An aspartate on an exposed strand is the most distinctive residue of this site, offering a negative charge beside a stretch of hydrophobic side chains. The target is a DUF4926 domain-containing protein from Bacteroidota, possibly just one domain of it, and the binder is an 83-residue minibinder. All structures and outcomes here are computed, and none is measured.

Target: MEALRVHDPMGLTAPLPEYNLRRGEIGVIVDIGPENQYLVEFVGKNGIPYAMPTIHINNLMKVFLQADLL

Starting binder: MVKRFDDVEDFASFLLNQAENLVAPEDTFTVIVPAETLQEFLKAAIEFIRSVRKEKGVFVDMFRSPEDDDDYFTFTFRKPAPQ

The binder's second helix presents Arg50 and Arg53 to that aspartate, target Asp31, while its second strand pairs with the backbone of target Tyr50 and Met52. Each variant is compared with the template, the best design so far. Mutated residues always belong to the binder, and the partners they touch belong to the target.

F75N replaces a third-strand phenylalanine that only grazes target Pro49. Predicted affinity is far lower, and no reliable pose emerges. So slight a contact hardly explains this; the ring may instead support the binder's own core, where a small polar amide fits poorly.

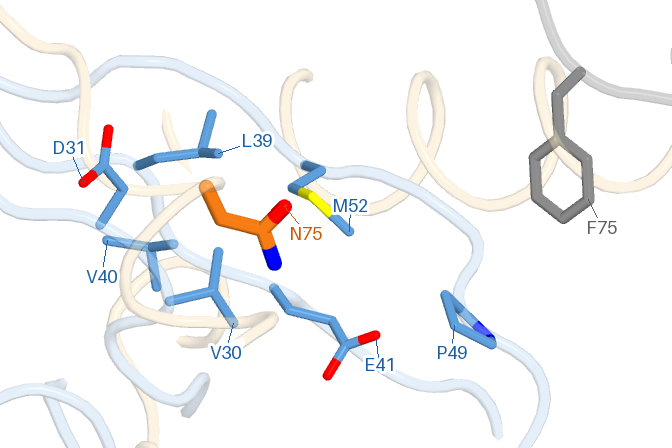
F75N laid onto the earlier pose near target Pro49 and Met52, with the old side chain gray, the new one orange and target residues blue. In every panel, a dashed line is a polar contact in that particular model; a bond that most other predictions lack is treated as absent in the text.

L42F+R50N+F73K+F75Y changes Leu42 and Phe75, both near target Pro49, along with Arg50, salt-bridged to Asp31, and Phe73, which rests on Ile48. The calculation strongly disfavors the set and leaves its placement uncertain. Losing a charge pair and putting lysine at a hydrophobic contact are both plausible costs.

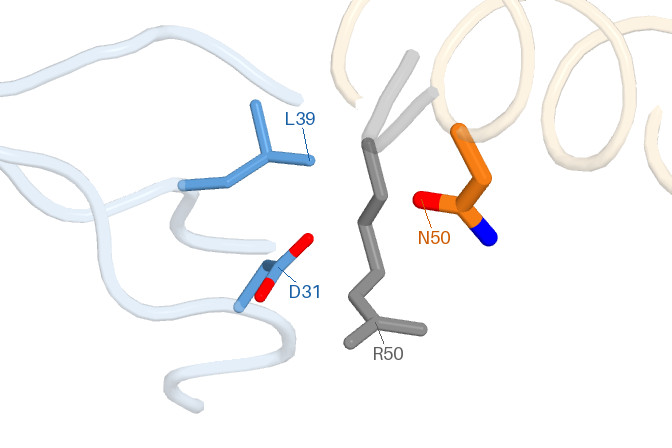
R50N with target Asp31 and Leu39.

In A19V+L42K+V60L, Ala19 has no steady partner, Leu42 lies against target Pro49, and Val60 just reaches Leu39, Met52 and Thr54. Predicted affinity is higher, and this becomes the template. Lys42 forms a salt bridge with Glu41 and leans on Met52. Leu60 packs against Leu39 and makes a backbone hydrogen bond to Thr54, while Val19 stays off the interface. The added charge pair and fuller packing probably contribute, though neither is isolated.

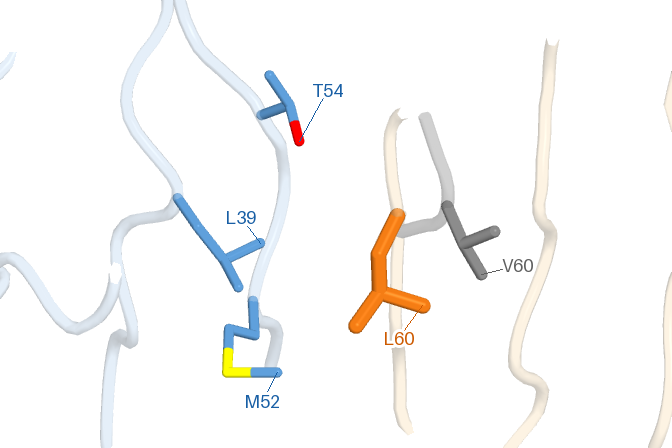
V60L with target Leu39, Met52 and Thr54.

I46V+R53Y+D61E alters Ile46, seated on target Val30 and Leu39; Arg53, which engages Asp31, Pro34 and the Ile32 backbone; and Asp61, which meets Pro53 and the Thr54 backbone. The combination is expected to hurt badly, and no dependable complex is found. Tyrosine cannot replace the salt bridge, and the other mutations may spoil the fit by changing side-chain length.

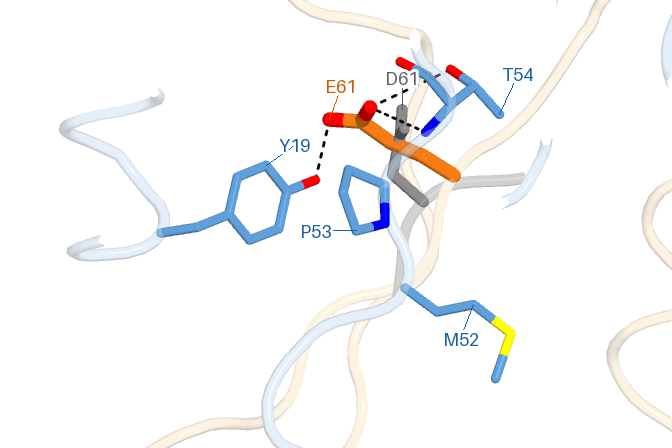
D61E with target Tyr19, Met52, Pro53 and Thr54.

R50K exchanges the arginine that pairs with target Asp31 and hydrogen-bonds to the Val30 backbone. Predicted affinity is about the same, so the template stays. Lys50 only brushes Asp31. Retaining a positive charge nearby may be enough in this setting.

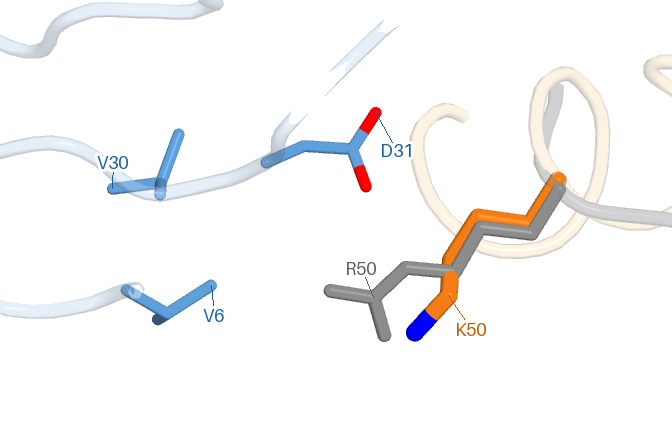
R50K with target Val6, Val30 and Asp31.

K42L+F59V+L60Y+F63L replaces Lys42, the partner of target Glu41, and three strand residues: Phe59 on Pro34, Gln37 and Thr54, Leu60 on Leu39, and Phe63 on Tyr19 and Ala51. Predicted affinity falls a long way. Leu42 returns to Pro49, Val59 keeps only Thr54, Tyr60 leaves Leu39, and Leu63 keeps only Ala51. The loss probably reflects both thinner packing and the missing salt bridge.

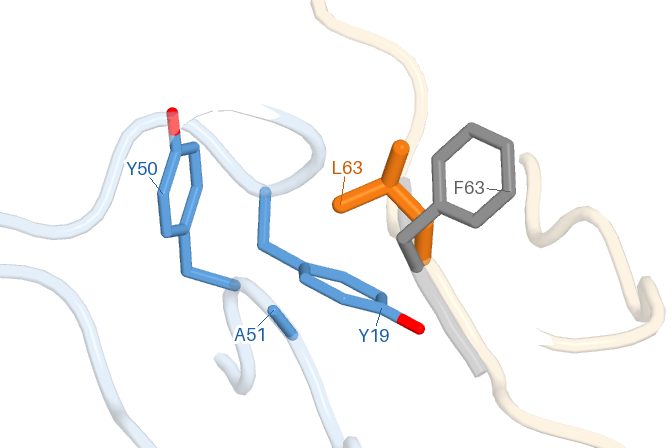
F63L with target Tyr19, Tyr50 and Ala51.

R50M puts a long, neutral side chain in place of the arginine held by target Asp31 and the Val30 backbone. The calculation disfavors it. Met50 still lies against Asp31 but makes neither polar interaction, which suggests that length alone is insufficient here.

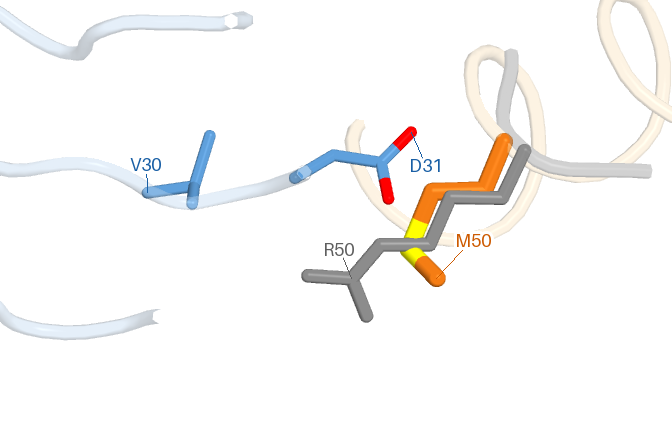
R50M with target Val30 and Asp31, the old binder laid onto the new pose.

P80A changes a proline in the binder's tail that has no steady contact in this template. It is expected to help and is carried forward. Ala80 barely reaches target Thr54, and binder Asp61 regains a hydrogen bond to target Tyr19, but other contacts are lost. The contacts give no clear explanation, although a freer tail may settle more easily.

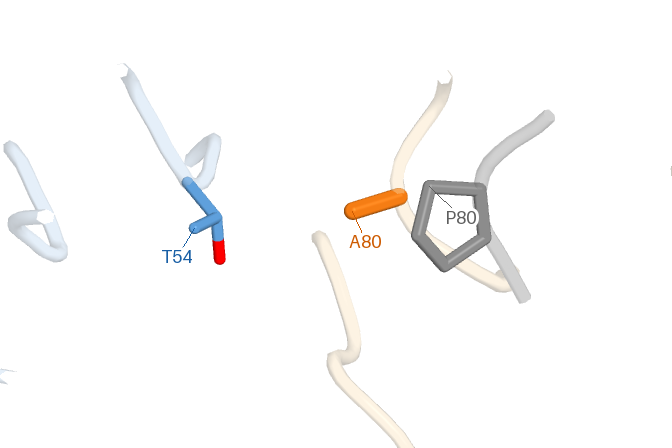
P80A with target Thr54, the old binder laid onto the new pose.

I46V+R50Y+Q83N affects Ile46, now on target Val30 and Met52; Arg50, at Asp31; and the terminal Gln83, which hydrogen-bonds to Asn59 and the backbone of Thr54 and His56. Predicted affinity is much lower, with no trustworthy pose. The lost charge is a likely cause, perhaps compounded by the two shortened side chains.

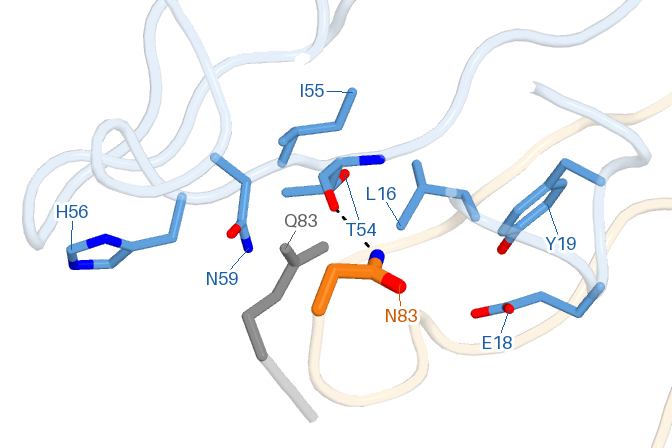
Q83N with target residues including Thr54, Ile55, His56 and Asn59.

L38I+F59M+F75L changes Leu38, on target Ile48 and Pro49; Phe59, on Pro34; and Phe75, on Pro49. This variant is expected to hurt. Met59 spreads over Gly33, Pro34 and Thr54, but Ile38 keeps only Pro49, Leu75 loses contact, and binder Arg50 loses its salt bridge. Even swaps among hydrophobic residues can apparently shift the seating of the helix.

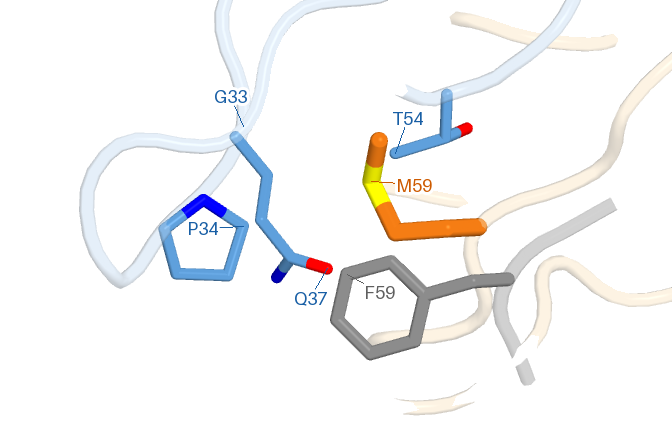
F59M with target Gly33, Pro34, Gln37 and Thr54.

L38V+K42L+I46V+Y72H runs along the helix face, where Leu38 meets target Ile48 and Pro49, Lys42 pairs with Glu41, and Ile46 covers Val30 and Met52; Tyr72 has no steady partner. The calculation heavily disfavors it and cannot place it with confidence. Two smaller side chains and one less charge may leave the helix too little grip.

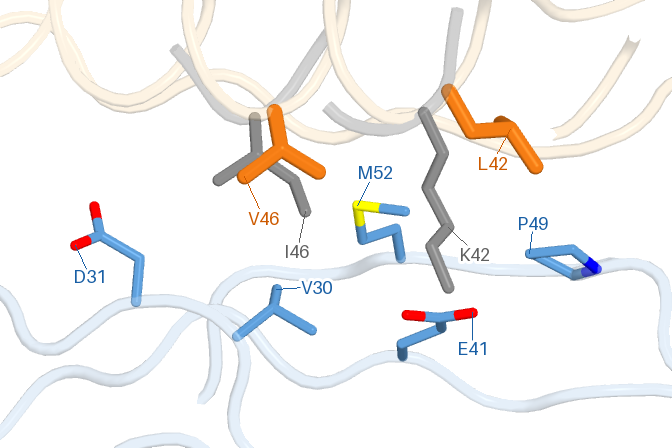
I46V and K42L with target Val30, Asp31, Glu41, Pro49 and Met52.

K42Y+I46A+I49V+R50K revisits Lys42 at target Glu41, Ile46 at Val30 and Met52, and Arg50 at Asp31, and also changes binder Ile49, which touches Leu39. Predicted affinity drops steeply, and the pose is again unresolved. Trimming both isoleucines probably hollows the hydrophobic contact, while tyrosine offers Glu41 no countercharge.

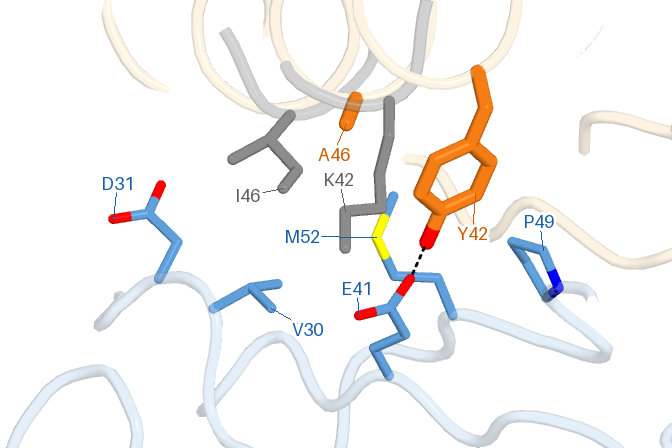
K42Y and I46A with target Val30, Asp31, Glu41, Pro49 and Met52.

R50K is now tested alone on the template containing Ala80, where Arg50 still forms its salt bridge with target Asp31. This time predicted affinity is lower. Lys50 touches Asp31 without bridging to it. Arginine's broad guanidinium group seems the more dependable partner, though the contacts do not show why lysine was tolerated before.

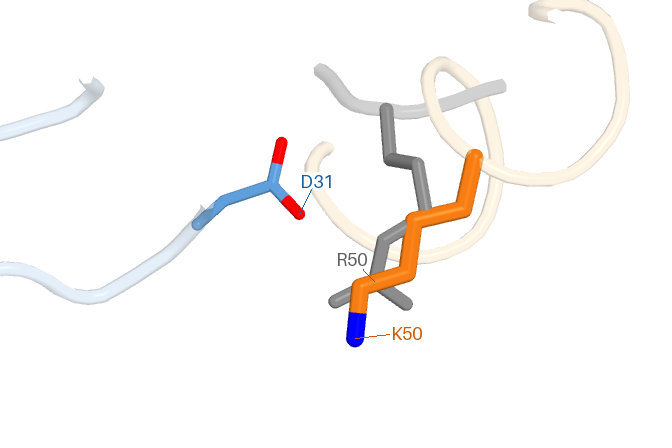
R50K with target Asp31.

I46V+R50A+F63Y+R64A alters Ile46 on target Val30 and Met52, Arg50 on Asp31, Phe63 on Tyr19 and Ala51, and Arg64, which lies along Ile48 and Tyr50. It is expected to hurt greatly. Val46 and Tyr63 keep the old partners, but Ala50 scarcely reaches Asp31 and Ala64 retains only the backbone bond to Tyr50. The two truncated arginines are therefore the likeliest causes.

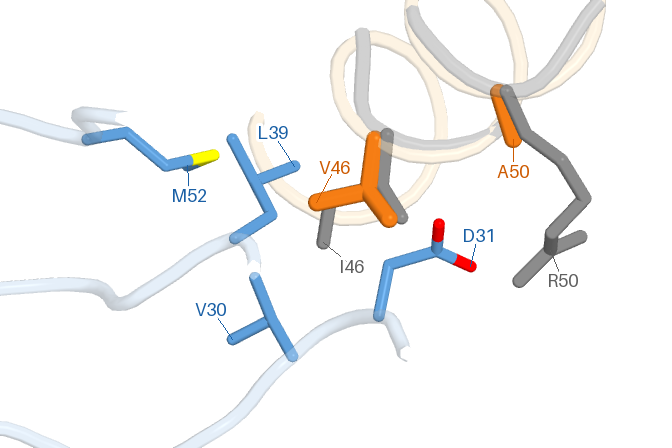
I46V and R50A with target Val30, Asp31, Leu39 and Met52.

In A24E+F63I+F73Y+A81P, Ala24 lacks a steady contact, Phe63 touches target Tyr19 and Ala51, Phe73 rests on Ile48, and Ala81 skims Glu18. The calculation favors this variant, which becomes the template. Tyr73 packs on Pro49 and hydrogen-bonds to its backbone, and Pro81 settles against Glu35 and Gln37. Ile63 keeps only Tyr19, and Glu24 has no steady partner. The new hydrogen bond and tail packing may account for the gain, but their shares cannot be separated.

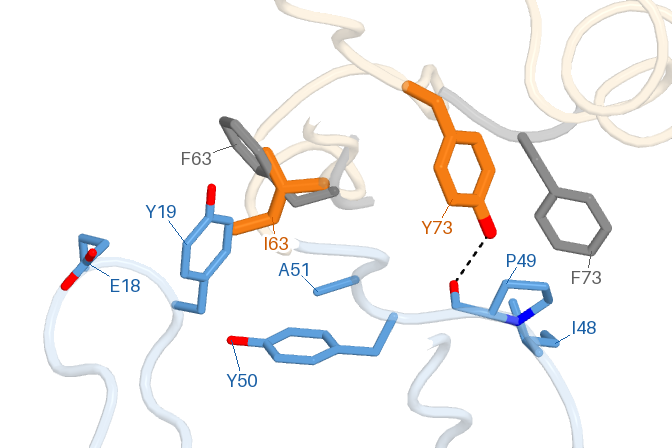
F63I and F73Y with target residues including Tyr19, Ile48, Pro49 and Ala51.

R64I replaces the arginine that packs along target Ile48 and Tyr50 and pairs with the Tyr50 backbone. Predicted affinity is far lower. Ile64 preserves the pairing and touches Pro49 and Tyr50, but misses Ile48, and binder Arg50 and Arg53 lose their hydrogen bonds to the target backbone. As with alanine here, the shorter side chain may lack the necessary reach.

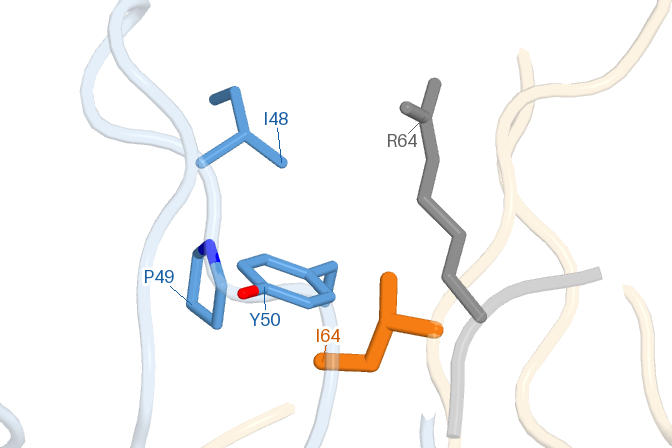
R64I with target Ile48, Pro49 and Tyr50.

The best design carries A19V+A24E+L42K+V60L+F63I+F73Y+P80A+A81P. Its predicted affinity is far higher than that of the starting binder, and its interface is modelled with confidence.

Final binder: MVKRFDDVEDFASFLLNQVENLVEPEDTFTVIVPAETLQEFKKAAIEFIRSVRKEKGVFLDMIRSPEDDDDYYTFTFRKAPPQ

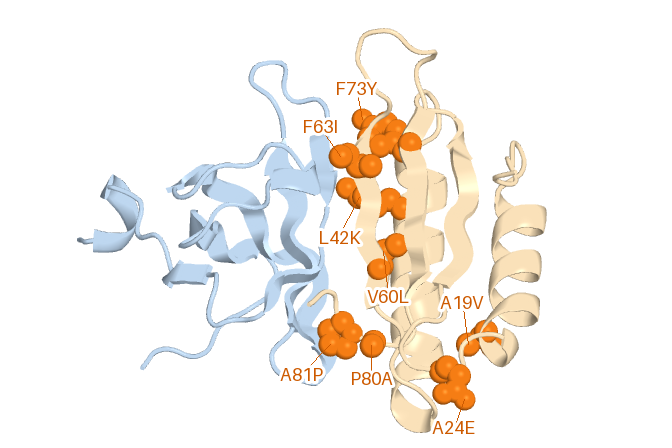
The final complex, with the target pale blue, the binder pale orange and side chains that differ from the start as orange spheres.

The predictions favor a helix that brings positive charge to the target's acids: Arg50 and Arg53 at Asp31, and Lys42 at Glu41. Beside these, binder Leu38, Ile46 and Leu60 supply aliphatic packing on target Pro49, Val30 and Leu39, and Phe59 covers Pro34. The binder's second strand should keep its backbone pairing with target Tyr50 and Met52, with Asp61 near target Tyr19 and the long Arg64 along Ile48. A tyrosine at binder position 73 and a tail with Ala80 and Pro81 also belong to the favored design.

The clearest computed penalties, each seen in a single mutation, come from replacing binder Phe75 with asparagine, Arg64 with isoleucine, or Arg50 with neutral methionine; even lysine at position 50 is at best neutral in effect. Shrinking the helix's hydrophobic residues or removing the charge of Lys42 or Arg53 also looks unwise, though that evidence comes only from combined mutations.